Biochemist: The target is a plasmid maintenance system killer protein from Duganella, or possibly one domain of it: MSFQAKEIRHKGLQRFWNSAGKDTSGISASKAKVTRAILVHLHTARSLDDLRGGLGVSKNFKQLSGHACRYSIEVNANWRITFDCADPHSGELTNIDLEDLHRRGGAKRH

The starting antibody Fv has a heavy chain (HC) and a light chain (LC), each numbered sequentially: VH: DVQLKQSGPGLVQPSQSLSITCTVSGFSSTSYNAHWVRQSPGKGLEWLGVIYDDGSTNYNAAFISRLTISKDNSKSQVFFKMNSLQANDTGIYYCGREYGDDFIDYWGQGTSVTVSS VL: DIQMTQTTSSLSASLGDRVTISCRASQDILGVLNWYQQKPDGTVKLLIYYAKLLASGVPSRFSGSGSGTDYSLTISNLEQEDIATYFCQQDFSDSSTFGGGTKLEIK

In silico complex, binder last:
């Protein structure tokens, strides 16, 4: 699996990736190492199964409800890295984003 | 094939500076990070620092006061300079390439450094 | 700093054996763990990156596993050229660290 930097839709996350983790101005600096580790797993994993194995259960890697090809990985309690993967064995990842779980994942509460 | 070739002196007197040049060949891009690692009889492998492709650096806190890593992209060279060497700085010094993936995929041949006192 | 511990400093095995070398991190490193081989002449090469991915040109008898804090390198069908010292490395934190190494000898 791999991705091109242009597929990172969140501009702060894209700058963070393009700077090899040095530019944290658009992300949480306290989670920079976790954020980079997740992105490197996305860039180097051989499959979605390989990605899940490398992240372990603590990052809550899951397919988003109601989406056939979109997945999420926890950065912290509020934020997730999300992405599309049409081919779980060899596909290029697209639409990589950094999303607030409380605004999106909990959309039905209130 | 990517190769890292190191140059520099093998014998250094106490309190003097060590300078090593690492020349990267077989790879046309300068978009890589370069690490320095040493091996000593008493401490095994120690990471010393990294220079990133944008020229910024990160040093092991134990060495930050006397270590400078720099580069010249036009010559595909990375420079290591460490001041105030002492006997316990004796060891083999390696440069290593990281192509943005948090591992060193190619290592230099090593520079054996003896600090006689 | 994250401490990397290889509790076995040396081990001896026969040709054709399966050997496992352990590495433990002092905190979770999310699989950002690499394995290196140092030959007796001092030559160092990458074997495994991200705990389990095989580096280019490395024989498939090498494999890596683990997550969190506990990692291992396995060598199946041990060969004479596998005489080396094996180091784990974390590059998860800003300051990378190495394990103490495990020297493998063929008896």
């Amino acid at each position: 699996m791999s991705f091109q930097a242009k597929e990172i839709r969140h501009k702060g996350l894209q700058r963070f990736w393009n700077s090899a983790g040095k530019d944290t101005s658009g992300i949480s600096a306290s989670k920079a190492k976790v954020t980079r580790a997740i992105l490197v797993h996305l860039h180097t994993a051989r499959s979605l199964d390989d990605l899940r194995g490398g992240l372990g259960v603590s990052k809550n890697f899951k397919q988003l409800s109601g989406h056939a090809c979109r997945y999420s990985i926890e950065v912290n309690a509020n934020w997730r890295i999300t992405f599309d993967c049409a081919d779980p064995h060899s596909g290029e990842l697209t639409n990589i984003d950094l999303e607030d779980l409380h605004r999106r994942g909990g959309a039905k509460r209130h | 094939d990517v190769q890292l070739k190191q140059s520099g002196p093998g014998l250094v007197q106490p309190s003097q500076s060590l300078s090593i040049t690492c020349t990267v060949s077989g790879f046309s891009s300068t978009s890589y990070n370069a690490h320095w690692v040493r091996q000593s009889p008493g401490k095994g492998l120690e990471w010393l620092g990294v220079i990133y492709d944008d020229g910024s650096t990160n040093y092991n806190a134990a060495f930050i006061s006397r270590l400078t890593i720099s580069k010249d992209n036009s010559k595909s060279q990375v420079f290591f300079k460490m001041n105030s060497l002492q006997a316990n700085d004796t060891g083999i010094y390696y440069c290593g390439r990281e192509y943005g993936d948090d591992f060193i995929d190619y290592w230099g041949q090593g520079t054996s450094v003896t600090v006689s006192s | 700093d994250i401490q990397m511990t290889q509790t076995t400093s040396s081990l001896s095995a026969s040709l054709g054996d399966r050997v496992t070398i352990s590495c433990r991190a002092s905190q979770d490193i999310l699989g950002v763990l690499n394995w290196y081989q140092q030959k007796p002449d001092g030559t160092v090469k990458l074997l495994i990156y991200y705990a389990k991915l095989l580096a280019s040109g490395v024989p498939s008898r090498f494999s890596g596993s683990g997550s969190g804090t506990d990692y291992s390198l396995t060598i199946s069908n041990l060969e004479q050229e596998d005489i080396a010292t094996y180091f784990c490395q974390q590059d998860f934190s800003d300051s990378s660290t190495f394990g103490g190494g495990t020297k493998l000898e063929i008896k």

How does it sit?

Structural biologist: All structures and outcomes here are computed predictions, with no binding measurements behind them. LC Leu30 lies against target Val34, Ala37 and Lys59, and its backbone hydrogen-bonds to His41. LC Phe92 covers target Lys33 and Val34, while LC Tyr50 meets Val40. Salt bridges join HC Asp102 to target Arg36 and LC Lys52 to target Asp50.

Biochemist: In CDR-L2, LC Leu53 rests on target Thr44. What does Leu53Phe do?

Structural biologist: It is predicted to be deleterious. The mutant cannot be placed reliably, so the cause is unclear.

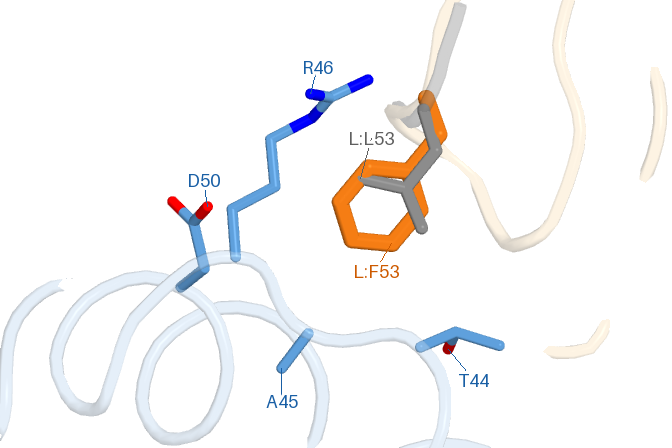
LC Leu53Phe near target Thr44 and Arg46, with the old side chain gray, the new one orange and target residues blue. These views use one predicted model apiece and draw its polar contacts as dashes; the discussion ignores those that don't recur across predictions.

Biochemist: And HC Asp101Leu? That CDR-H3 aspartate has no consistent target contact.

Structural biologist: It is expected to enhance affinity greatly and becomes the current lead. Leucine only grazes target Ala20 and Arg36, and LC Asp28 gains a hydrogen bond to target Ser58. That hardly explains the gain; shedding an unpaired charge may help.

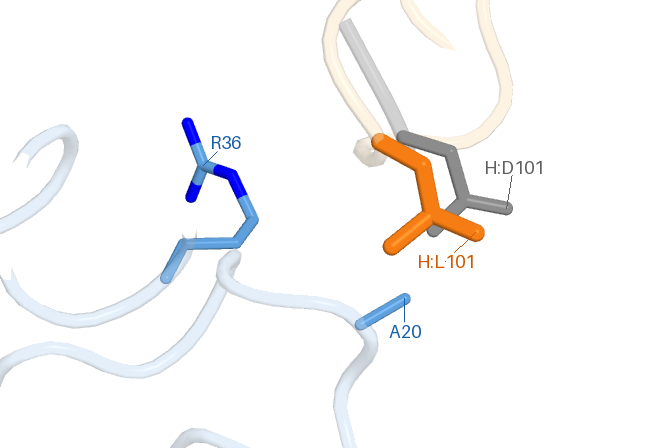
HC Asp101Leu near target Ala20 and Arg36, with the old binder overlaid on the new pose.

Biochemist: Consider HC Tyr52Arg, LC Gly31Ser and LC Lys52Arg together. The tyrosine has no stable contact, the glycine brushes target His41, and the lysine pairs with Asp50.

Structural biologist: The predicted effect is positive, and all three carry forward. LC Ser31 and Arg52 nestle against target Gly54 and Gly53 respectively, hydrogen-bonding to their backbones, while HC Arg52 skims Lys22. LC Tyr50 adds target His41 and LC Phe92 adds Ala37, though the Ser58 bond goes. Glycines leave backbone accessible, which may suit these polar side chains, but no substitution can be credited alone.

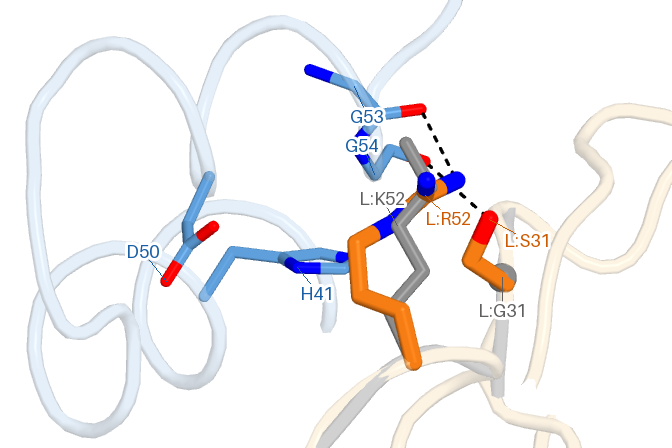
LC Lys52Arg and Gly31Ser near target Asp50, Gly53 and Gly54, with the old binder overlaid on the new pose.

Biochemist: What about LC Leu30Asn, at the CDR-L1 residue touching target Val34, Ala37, His41 and Lys59?

Structural biologist: This mutant is predicted to bind far more weakly than the current lead. Asparagine makes only a hydrogen bond to target Lys59, and the binder's Ser31 and Phe92 lose packing. A polar amide probably cannot replace leucine on this hydrophobic patch.

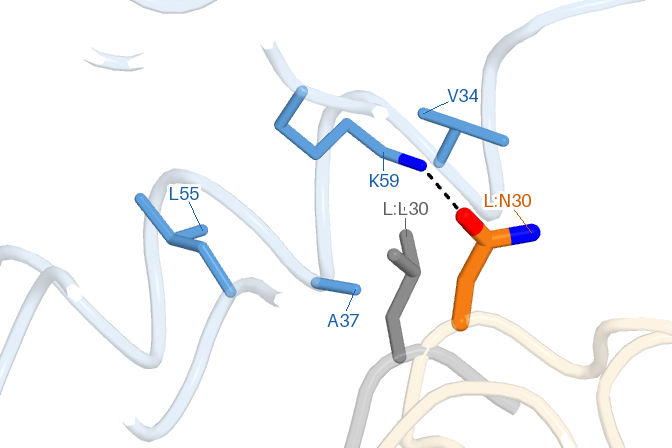
LC Leu30Asn near target Val34, Ala37 and Lys59.

Biochemist: Take HC Arg52Asn, HC Asp102Gly and LC Ser31Asn. The old residues respectively skim target Lys22, pair with Arg36 and bond to Gly54.

Structural biologist: Together they are predicted to be strongly deleterious. The asparagines contact target Lys22 and Gly54, but the Gly54 hydrogen bond disappears, as does the bridge from HC 102. LC Asp91 picks up target Arg36, while HC Gly100 loses its backbone bond there and LC Asp94 its bridge to Lys33. The lost polar contacts may be responsible, though the substitutions cannot be separated.

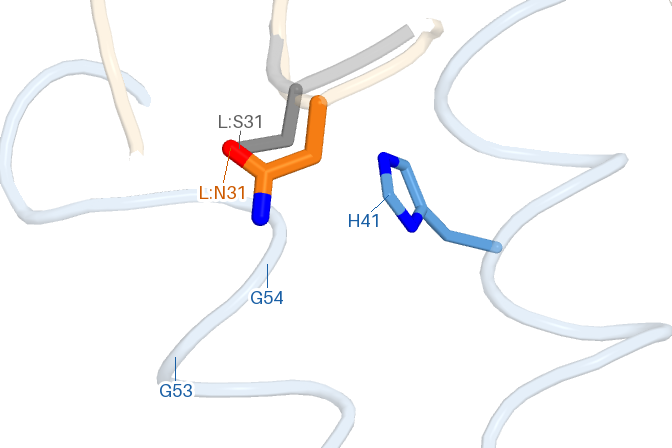
LC Ser31Asn near target His41, Gly53 and Gly54.

Biochemist: LC Ser93, in CDR-L3, only grazes target Lys33. How does Ser93Gly fare?

Structural biologist: It is predicted to be neutral and is not retained. Glycine makes similarly faint contact, suggesting that the hydroxyl contributes little.

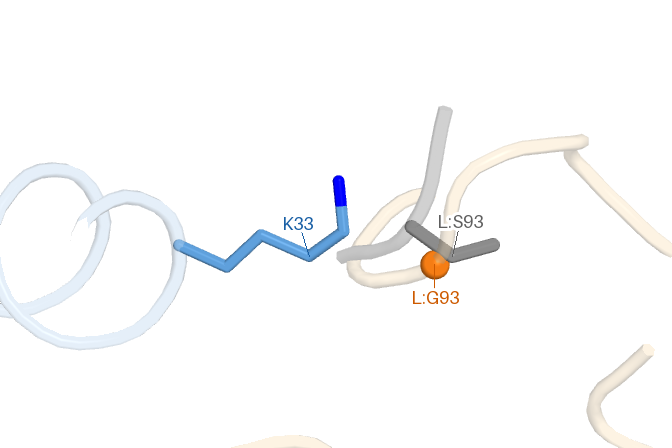
LC Ser93Gly beside target Lys33.

Biochemist: What of HC Ser56Asp, HC Gly100Asp and LC Arg52Lys? The serine brushes target Lys22, the glycine's backbone bonds to Arg36, and the arginine holds Gly53.

Structural biologist: The combination is expected to reduce affinity. HC Asp56 gains a salt bridge to target Lys22 and HC Asp100 keeps the backbone bond, but LC Lys52 makes only glancing contacts. Losing the Gly53 bond could outweigh the new bridge, although either aspartate might also cost something.

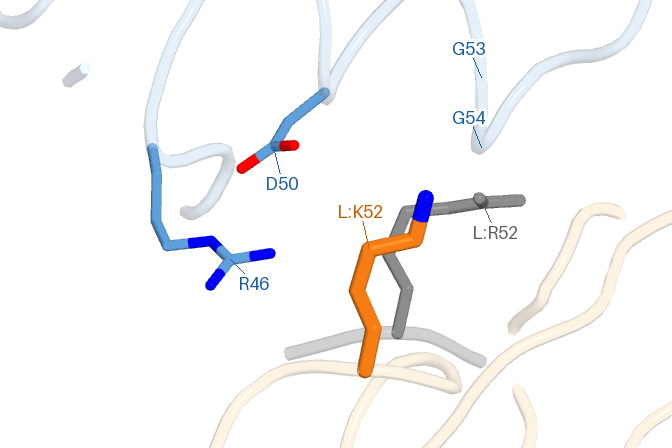
LC Arg52Lys near target Arg46, Asp50 and Gly53.

Biochemist: Suppose we combine HC Gly100Trp, LC Arg52Tyr and LC Leu53Tyr, where the current lead touches target Arg36, Gly53, and Thr44 with Arg46, respectively.

Structural biologist: The predicted effect is negative. Tryptophan adds packing against target Trp17, Ala20 and Arg36. LC Tyr52 meets His41 and Gly54, while LC Tyr53 bonds to His41 and lies against Thr44 and Ala45. However, the Gly53 bond goes, and LC Ser31 and Phe92 lose packing. The rings may collectively disturb the fit.

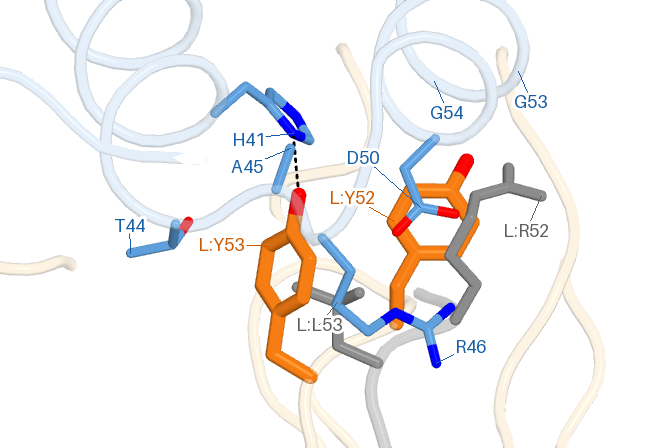
LC Arg52Tyr and Leu53Tyr near target His41, Thr44 and Gly54.

Biochemist: And LC Leu30Phe, keeping a hydrophobic residue over target Val34, Ala37 and Lys59?

Structural biologist: It is expected to reduce affinity sharply. Phenylalanine retains only target Lys59, and LC Ser31, Tyr50 and Phe92 all lose contacts. Taken with the asparagine, this suggests the site needs leucine's shape as well as its hydrophobicity.

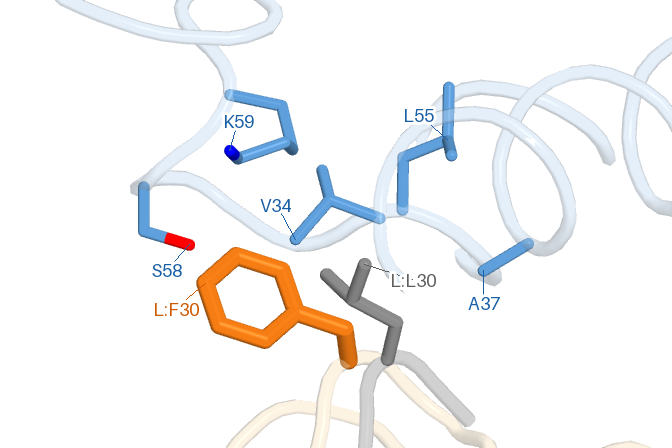
LC Leu30Phe near target Val34, Ala37 and Lys59.

Biochemist: What happens with LC Arg52Thr alone, at the residue bonding to target Gly53?

Structural biologist: The mutant is predicted to bind more weakly. Threonine just brushes target Arg46, and a regained Ser58 bond from LC Asp28 does not compensate. Arginine's reach and hydrogen-bond donors probably matter, since lysine and tyrosine also lose the Gly53 bond.

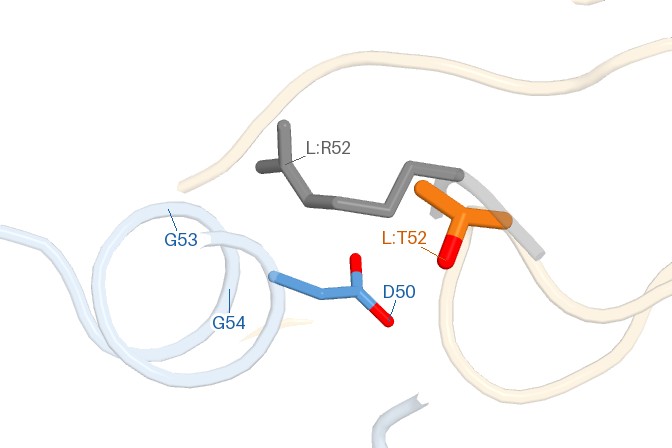
LC Arg52Thr near target Asp50, Gly53 and Gly54.

Biochemist: LC Leu54 has no lasting target contact. What does Leu54Glu do?

Structural biologist: Predicted affinity is essentially unchanged, so the current lead stands. Glutamate forms a salt bridge with target Arg46, but at the interface edge this may only repay the water it displaces.

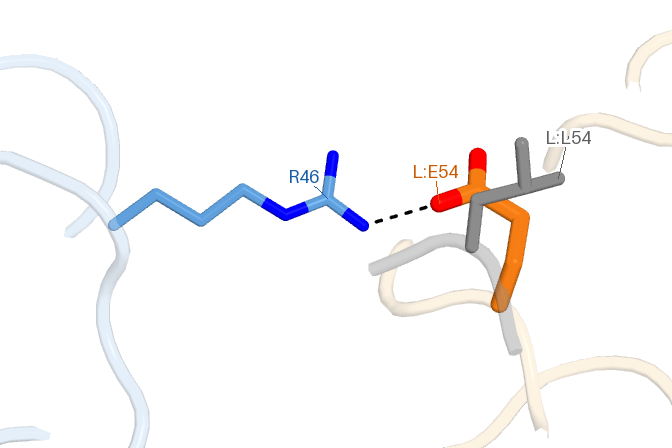
LC Leu54Glu beside target Arg46.

Biochemist: How about LC Asp28Asn? That aspartate lightly touches target Ser58.

Structural biologist: It is predicted to be highly deleterious. Asparagine hydrogen-bonds to Ser58, but the pose shifts: LC Leu30 loses target Val34 and gains Leu55, while LC Ser31 and Tyr50 lose packing. New bonds to target Lys33 do not rescue it. The negative charge may help position the loop near target Lys59.

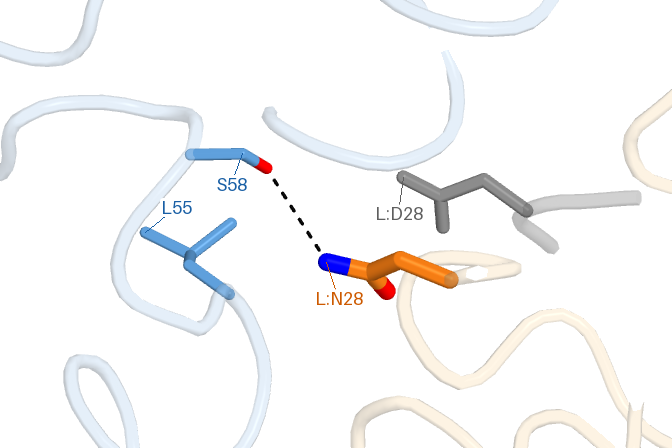
LC Asp28Asn near target Leu55 and Ser58.

Biochemist: And LC Ser31Tyr, replacing the serine that sits against target Gly54 and bonds to it?

Structural biologist: The predicted effect is strongly negative. Tyrosine bonds to the backbone of target Gly54, Leu55 and Gly56, and the HC gains Lys22 contacts. Yet the pose moves, pulling LC Leu30 off target Ala37 and His41. The ring seems too bulky to leave its neighbor seated.

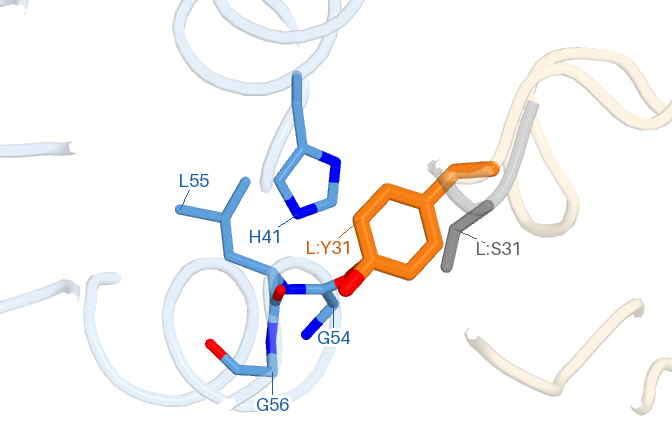
LC Ser31Tyr near target His41, Gly54, Leu55 and Gly56.

Biochemist: Consider LC Tyr49Asn, Tyr50Ile and Phe92His. Framework Tyr49 has no consistent contact, Tyr50 covers target Val40 and His41, and Phe92 covers Lys33, Val34 and Ala37.

Structural biologist: This mutant is predicted to bind much more weakly, and no reliable pose emerges. Altering both contacting aromatics plausibly undermines packing on the helix, but individual effects are unresolved.

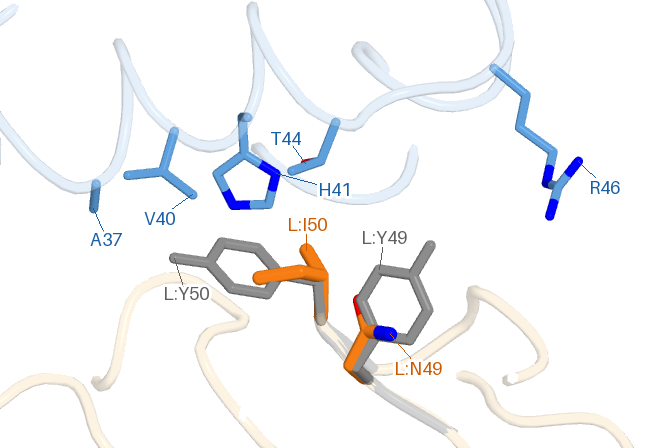
LC Tyr50Ile and Tyr49Asn near target Val40, His41 and Thr44, with the mutant overlaid on the earlier pose.

Biochemist: What about HC Glu98Gln? That CDR-H3 glutamate makes no stable target contact.

Structural biologist: It is predicted to be beneficial and becomes the current lead. Glutamine makes no stable contact either, while LC Tyr50 trades target His41 for Thr44. The contacts do not explain the gain; neutralizing the charge might act indirectly.

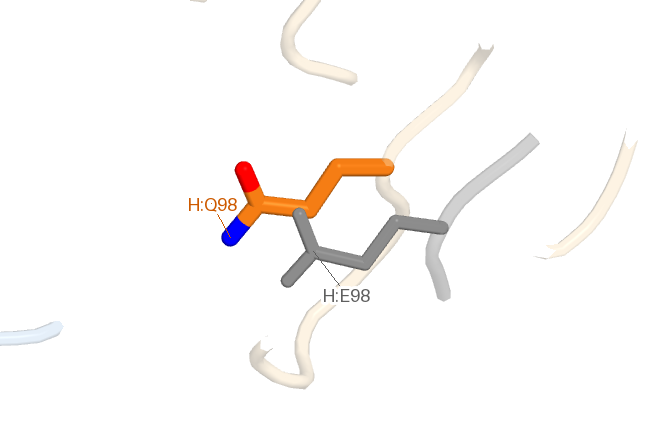
HC Glu98Gln, with no target residue close enough to draw.

Biochemist: Which design is best overall?

Structural biologist: That one, carrying HC Tyr52Arg, Glu98Gln and Asp101Leu with LC Gly31Ser and Lys52Arg. It has a confidently modelled interface and is predicted to bind far more tightly than the start: VH: DVQLKQSGPGLVQPSQSLSITCTVSGFSSTSYNAHWVRQSPGKGLEWLGVIRDDGSTNYNAAFISRLTISKDNSKSQVFFKMNSLQANDTGIYYCGRQYGLDFIDYWGQGTSVTVSS VL: DIQMTQTTSSLSASLGDRVTISCRASQDILSVLNWYQQKPDGTVKLLIYYARLLASGVPSRFSGSGSGTDYSLTISNLEQEDIATYFCQQDFSDSSTFGGGTKLEIK

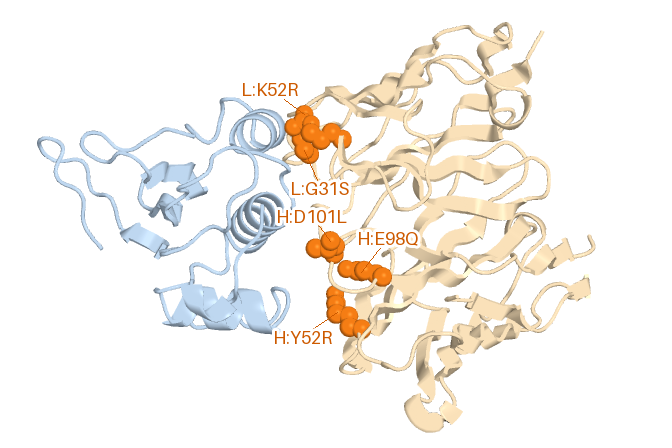
The final complex, with the target pale blue, the binder pale orange and the changed side chains as orange spheres.

Biochemist: So what does this target want from a binder?

Structural biologist: The predictions favor a snug hydrophobic fit along the target helix from Lys33 to Thr44: leucine at LC 30 and 53, with the aromatics at LC 50 and 92 retained. They favor small, polar serine at LC 31 for target Gly54, and arginine at LC 52, which in the final model reaches both Gly53 and Asp50.

Around that core, LC Asp28 bonds to target Ser58, and its charge appears important. HC Asp102 pairs with target Arg36, LC Asp94 with Lys33, and HC Asp53 and Asp54 with Lys22, though these bridges are not tested singly. Uncharged residues are favored at HC 98 and 101, with Leu101 finally resting on target Thr44.

The predictions argue against large rings at LC 30, 31 and 53, a polar amide at LC 30, a short side chain at LC 52, and gaining hydrogen bonds at the expense of LC Leu30's fit.